Researcher: The target is a eukaryotic GTP-eEF1A C-terminal domain-containing protein: MDFFLWGLKRGYVASNSKDDPAKVAASFTSQVVIMNHLGQIKNGYTPVLDCHTSHIAVKFSEILTKIDWRTGHEIEKEPKFLKNSEAAIINMTPTKPMVVEAYSAYPPLGRFAIRDMRQTVGVGVIKSVVKKDPSGAK

The starting minibinder has 75 residues: PSKEELGKKLLKEYLEEEKKSGDKEDKGEIQQNAISKVLKESGIEDSEEARKELMFALMEFAIKHPEYVKKLLNQ

The predicted pose of the binder on its target:
């Protein structure tokens, strides 16, 4: 059996590759739309997110901005709460190791449903991810 | 219907429901009514999963077609 490694110029195409594909997230920033929640959603809300095969509670560490879902334009910085039909940019912290990616980089790991009390509260897409670095500086 | 067609349909229906309701209607009800109409018109059985996927279709459409959204708002 001849094994030949010299195709590595195109190795990024074969990044089916031994490069670790995804690392656990320290936090991530998402755009969400609220569909069905009984009350007001505030900082600290910790529902379950269904993302790909993950079913992990995630804290809404900070609701950064309320946005117009139609244009993506900012309506309000640091809103006190969100209600049904409202959209926002939210900083999220998973409560257990969770592998996610930005929607633009890898859609299957970048979209999620928000679940609470056996209902879908809303949906979201991930805009950016802060990952744990093995070098440990952060 | 394709996911893109569903997202576009929901966007249009959502905007129509907003116009009908004026300022005093609950915006959550506007969203739910728009979803219900699109599911019915598309022959899709109404379920939590279908509603979830329809909202994803809307979000993904708006991300992919920002100029189309802008055009609709300026009609």

Where do they meet?

Modeller: Binder helix 3 lies across target strands bearing V33, R115, T120 and V123. Helix 2 meets the target backbone at I34 and M35, while helices 1 and 4 flank the target's W69 and R70 loop. All structures and outcomes here are computed, not measured.

Researcher: Binder E53, in helix 3, forms a salt bridge with target R111. Is predicted binding stronger or weaker with E53->W?

Modeller: Neither; about equal. Tryptophan only grazes R111, so that bridge seems dispensable. The starting design remains our reference.

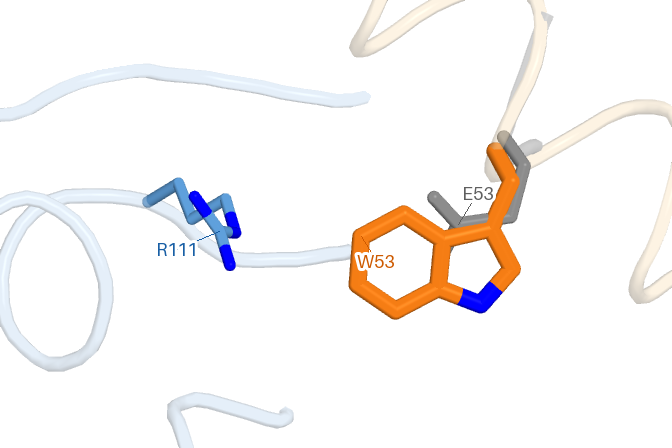
E53->W beside target R111, with the old side chain gray, the new one orange and target residues blue. Only one of the repeated predictions is pictured each time, with dashes for its possible hydrogen bonds; the text counts only contacts that most of the models share.

Researcher: Binder E48, also in helix 3, bridges to target R115, touches Q119 and hydrogen-bonds to T120's side chain and backbone. What happens with E48->D?

Modeller: Predicted binding increases greatly. Aspartate keeps the bridge and hydrogen bonds, and binder M55 gains target V123. Being shorter, aspartate may hold the same charge in place with less flexibility to surrender. This becomes the reference.

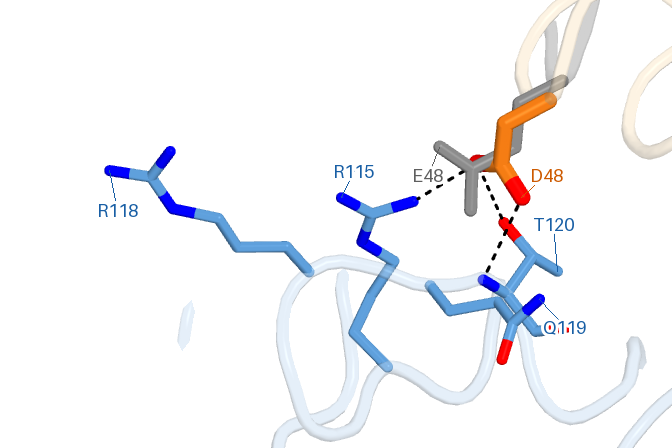
E48->D with target R115, Q119 and T120.

Researcher: Binder M55, mid-helix 3, rests against target V33, M35 and V123. Does M55->E weaken or strengthen binding?

Modeller: It weakens predicted binding. Glutamate still reaches M35 and V123 but loses V33, and these hydrophobic neighbours probably offer its charge little compensation for leaving water.

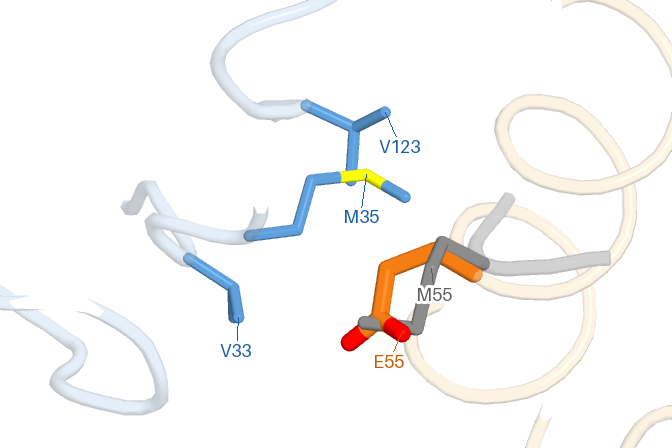
M55->E with target V33, M35 and V123.

Researcher: If D48->F replaces the binder aspartate bonded to target R115 and T120, does the hold change?

Modeller: Yes, the predicted hold is far weaker. Phenylalanine touches T120 but cannot supply the salt bridge or side-chain hydrogen bonds, which likely explains the drop.

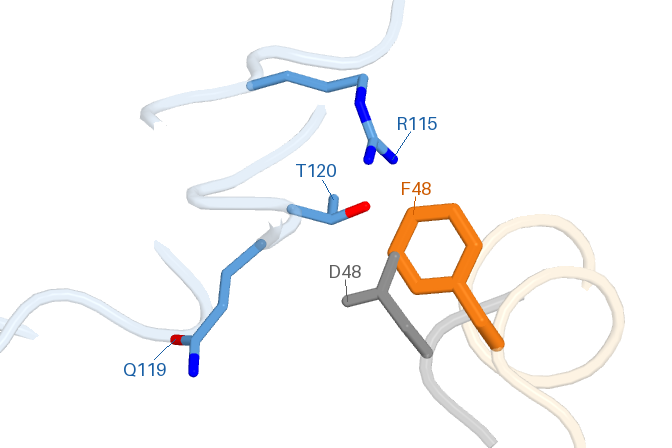
D48->F with target R115, Q119 and T120.

Researcher: Binder E18, in helix 1, pairs with target R70, while M55 covers target V33, M35 and V123. Stronger or weaker with E18->Q plus M55->A?

Modeller: Much weaker, as modelled. Neutral glutamine hardly reaches R70, and little alanine loses V33. Lost charge pairing and thinner packing could both matter, but their shares are unknown.

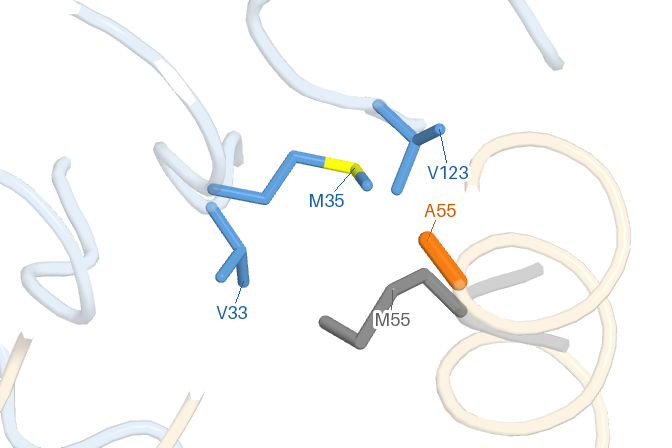
M55->A with target V33, M35 and V123.

Researcher: Binder E60, in helix 3, hydrogen-bonds to target Y103 and bridges to R111. Suppose we introduce E60->F?

Modeller: Predicted binding decreases. The ring lies against target Y103, R111 and V125 without either polar bond, and binder D48 loses its hydrogen bond to the T120 backbone. Added hydrophobic contact apparently does not repay those losses.

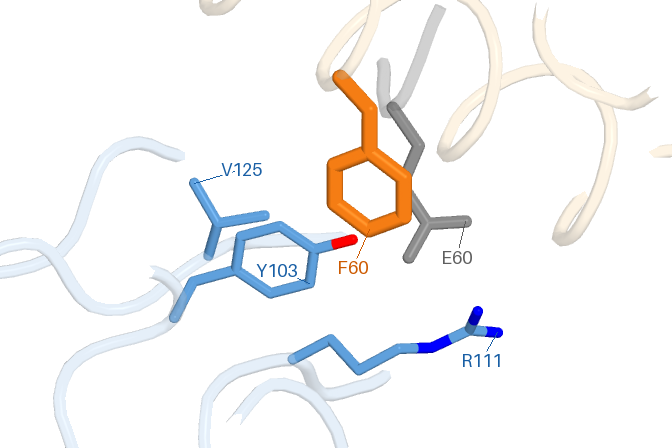
E60->F with target Y103, R111 and V125.

Researcher: Binder M59, in helix 3, contacts target V33, V123, G124 and V125. Does M59->Q, together with E18->M at the bridge to target R70, weaken or strengthen binding?

Modeller: The pair is predicted to weaken it. M18 touches R70 without pairing charges, while Q59 loses V33 and brings a polar amide to a hydrophobic patch. Binder E53's bridge to R111 also goes. Either substitution could be responsible.

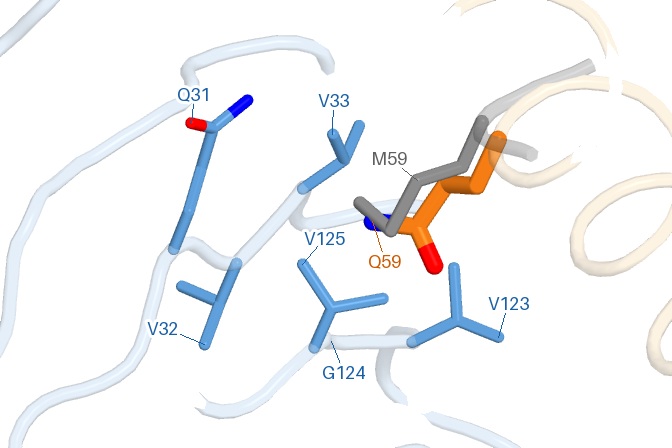
M59->Q with target V33, V123, G124 and V125.

Researcher: With D48->Y in place of the binder's link to target R115 and T120, does it hold on differently?

Modeller: Yes, it loses much of its predicted hold. Tyrosine merely brushes target Q119, and its hydroxyl rescues none of the bonds. As with phenylalanine, a bulky neutral ring seems a poor substitute for a compact acid.

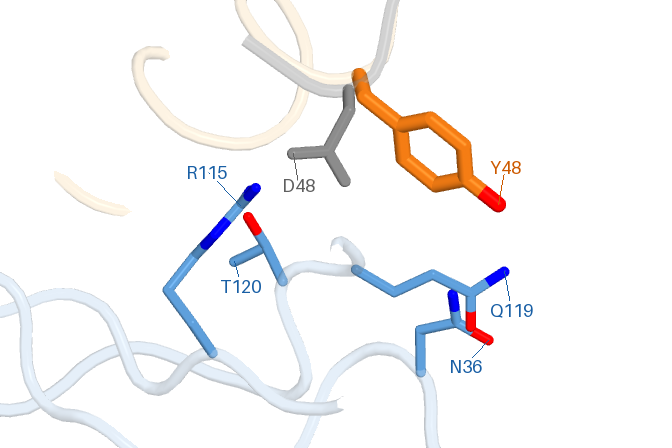
D48->Y with target R115, Q119 and T120.

Researcher: Binder F56, in helix 3, sits against target R111, F112, A113 and V123. Stronger or weaker with F56->M?

Modeller: Stronger, by prediction. Methionine keeps only R111 and V123, while binder Q31 gains target M35 and binder M59 gains target Q31. Perhaps a flexible chain lets the helix settle better than a rigid ring does. This is the new reference.

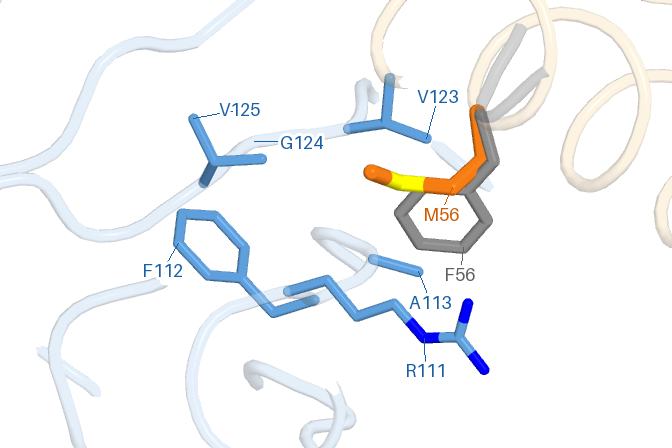
F56->M with target R111, F112, A113 and V123.

Researcher: Binder E25 sits in a loop without consistent target contact. What does E25->L do?

Modeller: Predicted binding decreases. Leucine makes no lasting contact either, so the interface contacts do not explain this result.

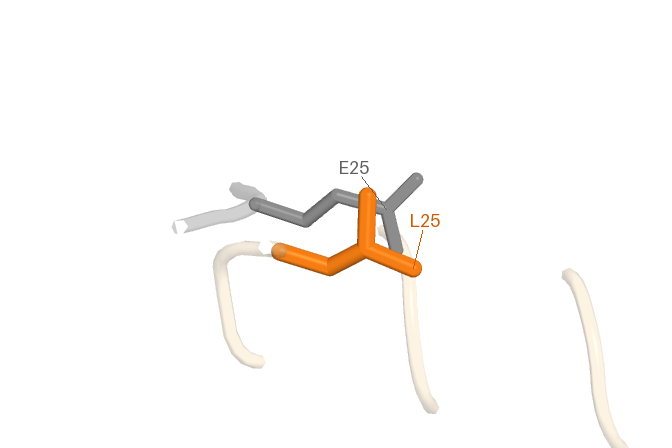
E25->L, with no target residue near enough to draw.

Researcher: Binder D48 engages target R115, Q119 and T120, whereas F61, in the same helix, has no regular target partner. Does D48->E with F61->L weaken or strengthen binding?

Modeller: It sharply weakens predicted binding. Glutamate keeps the T120 backbone bond but loses the R115 bridge and the bond to T120's side chain. L61 finds no partner, and helix 1 loses some contact with target W69 and R70. This fits the earlier preference for aspartate, though F61->L may contribute.

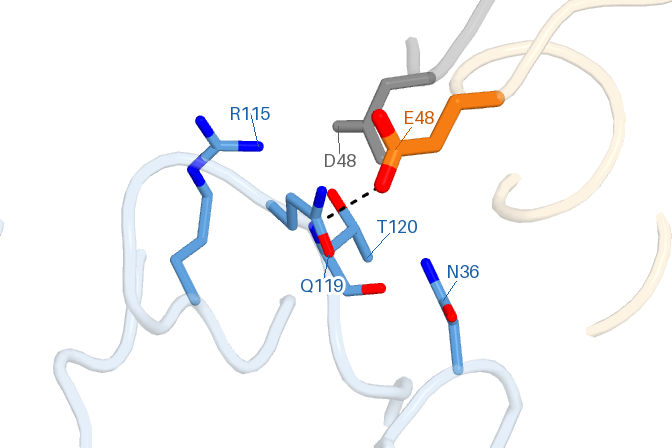
D48->E with target R115, Q119 and T120.

Researcher: Binder Y14, in helix 1, leans on target W69. Does the Y14->F variant hold on any differently?

Modeller: Yes, its predicted hold is weaker. The ring still meets W69, though binder Q31 loses target M35. The missing hydroxyl seems to matter, but the contacts do not show why.

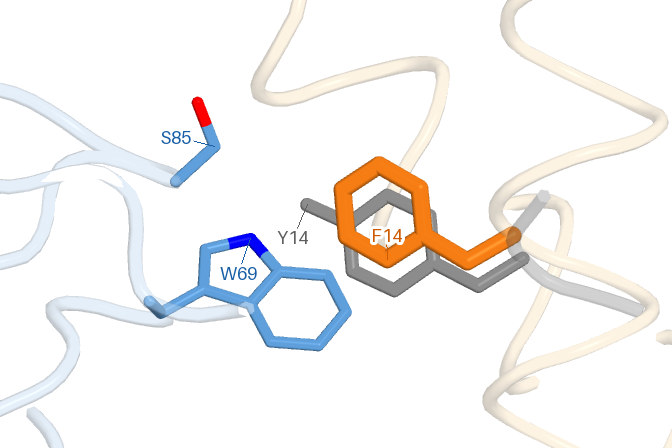
Y14->F with target W69 and S85.

Researcher: Binder G28, in helix 2, skims target N84 and S85, and A62, in helix 3, has no stable target contact. Stronger or weaker with G28->A plus A62->V?

Modeller: Stronger in the prediction. A28 now rests against N84, and V62 reaches target W69. Both may fill small gaps, and alanine generally stabilizes helices relative to glycine, but neither can be credited alone. Both enter the reference.

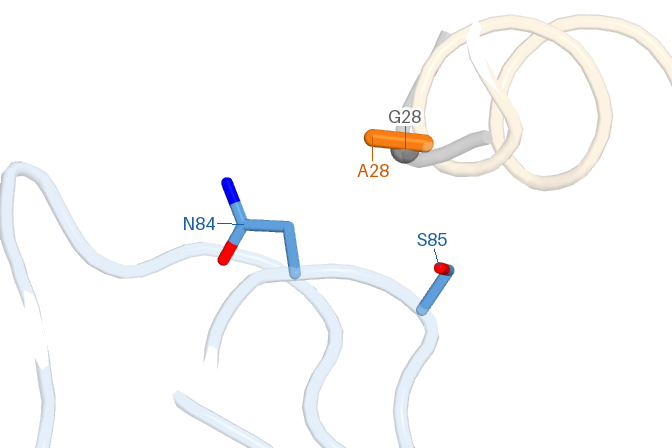
G28->A with target N84 and S85.

Researcher: Binder E60 touches target Y103 and pairs with R111. What happens with E60->Q?

Modeller: Predicted binding stays about the same. Glutamine keeps Y103 and hydrogen-bonds to R111. Alongside the phenylalanine result, this suggests polar bonding matters here more than charge. The reference keeps glutamate.

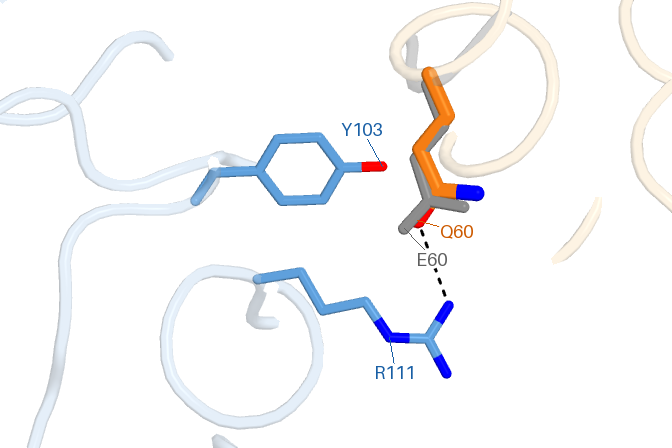
E60->Q with target Y103 and R111.

Researcher: Binder Q32, in helix 2, hydrogen-bonds to the backbone of target M35, and L73, in helix 4, touches target R70. Does Q32->E with L73->I weaken or strengthen binding?

Modeller: It weakens predicted binding. I73 still touches R70, but E32 loses its hold on M35. Glutamate lacks glutamine's hydrogen-bond donor, a plausible cause, although isoleucine's effect is not separated out.

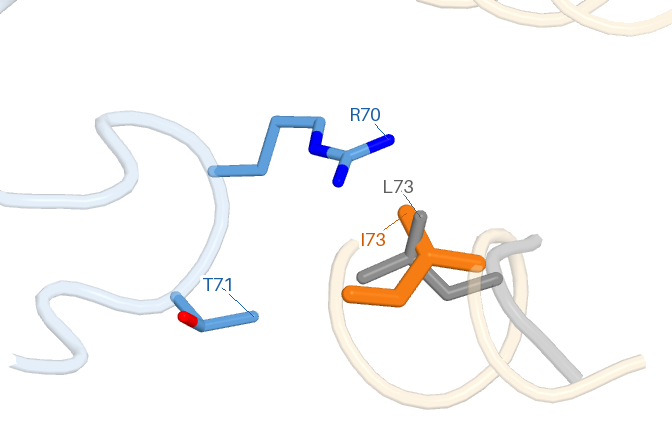
L73->I with target R70 and T71.

Researcher: Binder I63, in helix 3, contacts target Y103 and V125. Does I63->L change the hold?

Modeller: Not really; the prediction is much as before. Leucine keeps V125 and loses Y103, while binder M59 gains target V33. Either hydrophobic shape seems acceptable, and isoleucine stays.

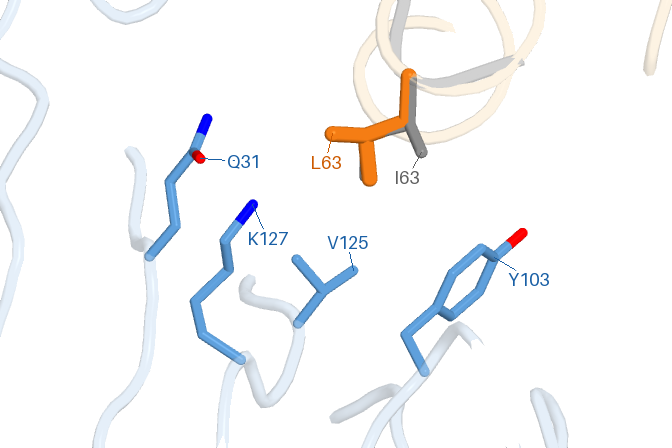
I63->L with target Y103 and V125.

Researcher: Which design comes out best overall?

Modeller: The one carrying G28->A, E48->D, F56->M and A62->V. Its interface is confidently modelled, and its predicted binding is far better than at the start: PSKEELGKKLLKEYLEEEKKSGDKEDKAEIQQNAISKVLKESGIEDSDEARKELMMALMEFVIKHPEYVKKLLNQ

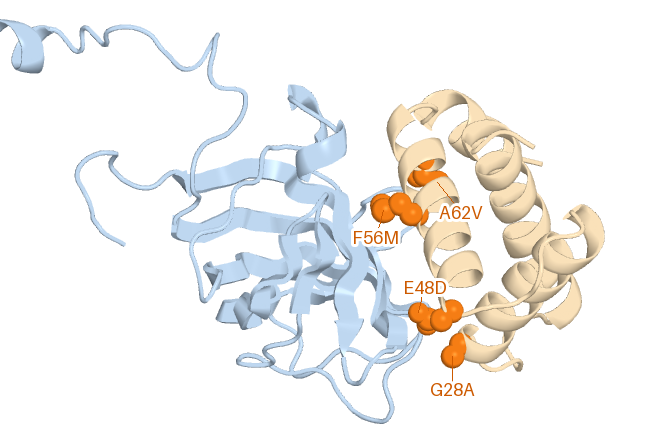
The final complex, with the target pale blue, the binder pale orange and the changed side chains as orange spheres.

Researcher: So what does this target want from a binder?

Modeller: Most clearly, the predictions favor aspartate at binder position 48, bonding to target R115 and T120. Along the same helix, they favor methionines at 55, 56 and 59 over the largely hydrophobic surface around target V33, M35 and V123. Position 60 suits glutamate or glutamine facing target R111, and 63 takes isoleucine or leucine against target V125.

Around that core, they favor binder Y14 against target W69, and A28 with V62 reaching target N84 and W69 respectively. Keeping binder E18 for target R70 and Q32 for the target M35 backbone looks prudent, though that evidence, like that for M59, comes from paired substitutions.

They disfavor aromatic rings or the longer glutamate at binder position 48, an acid at 55, phenylalanine at 14, 56 or 60, and leucine at loop position 25.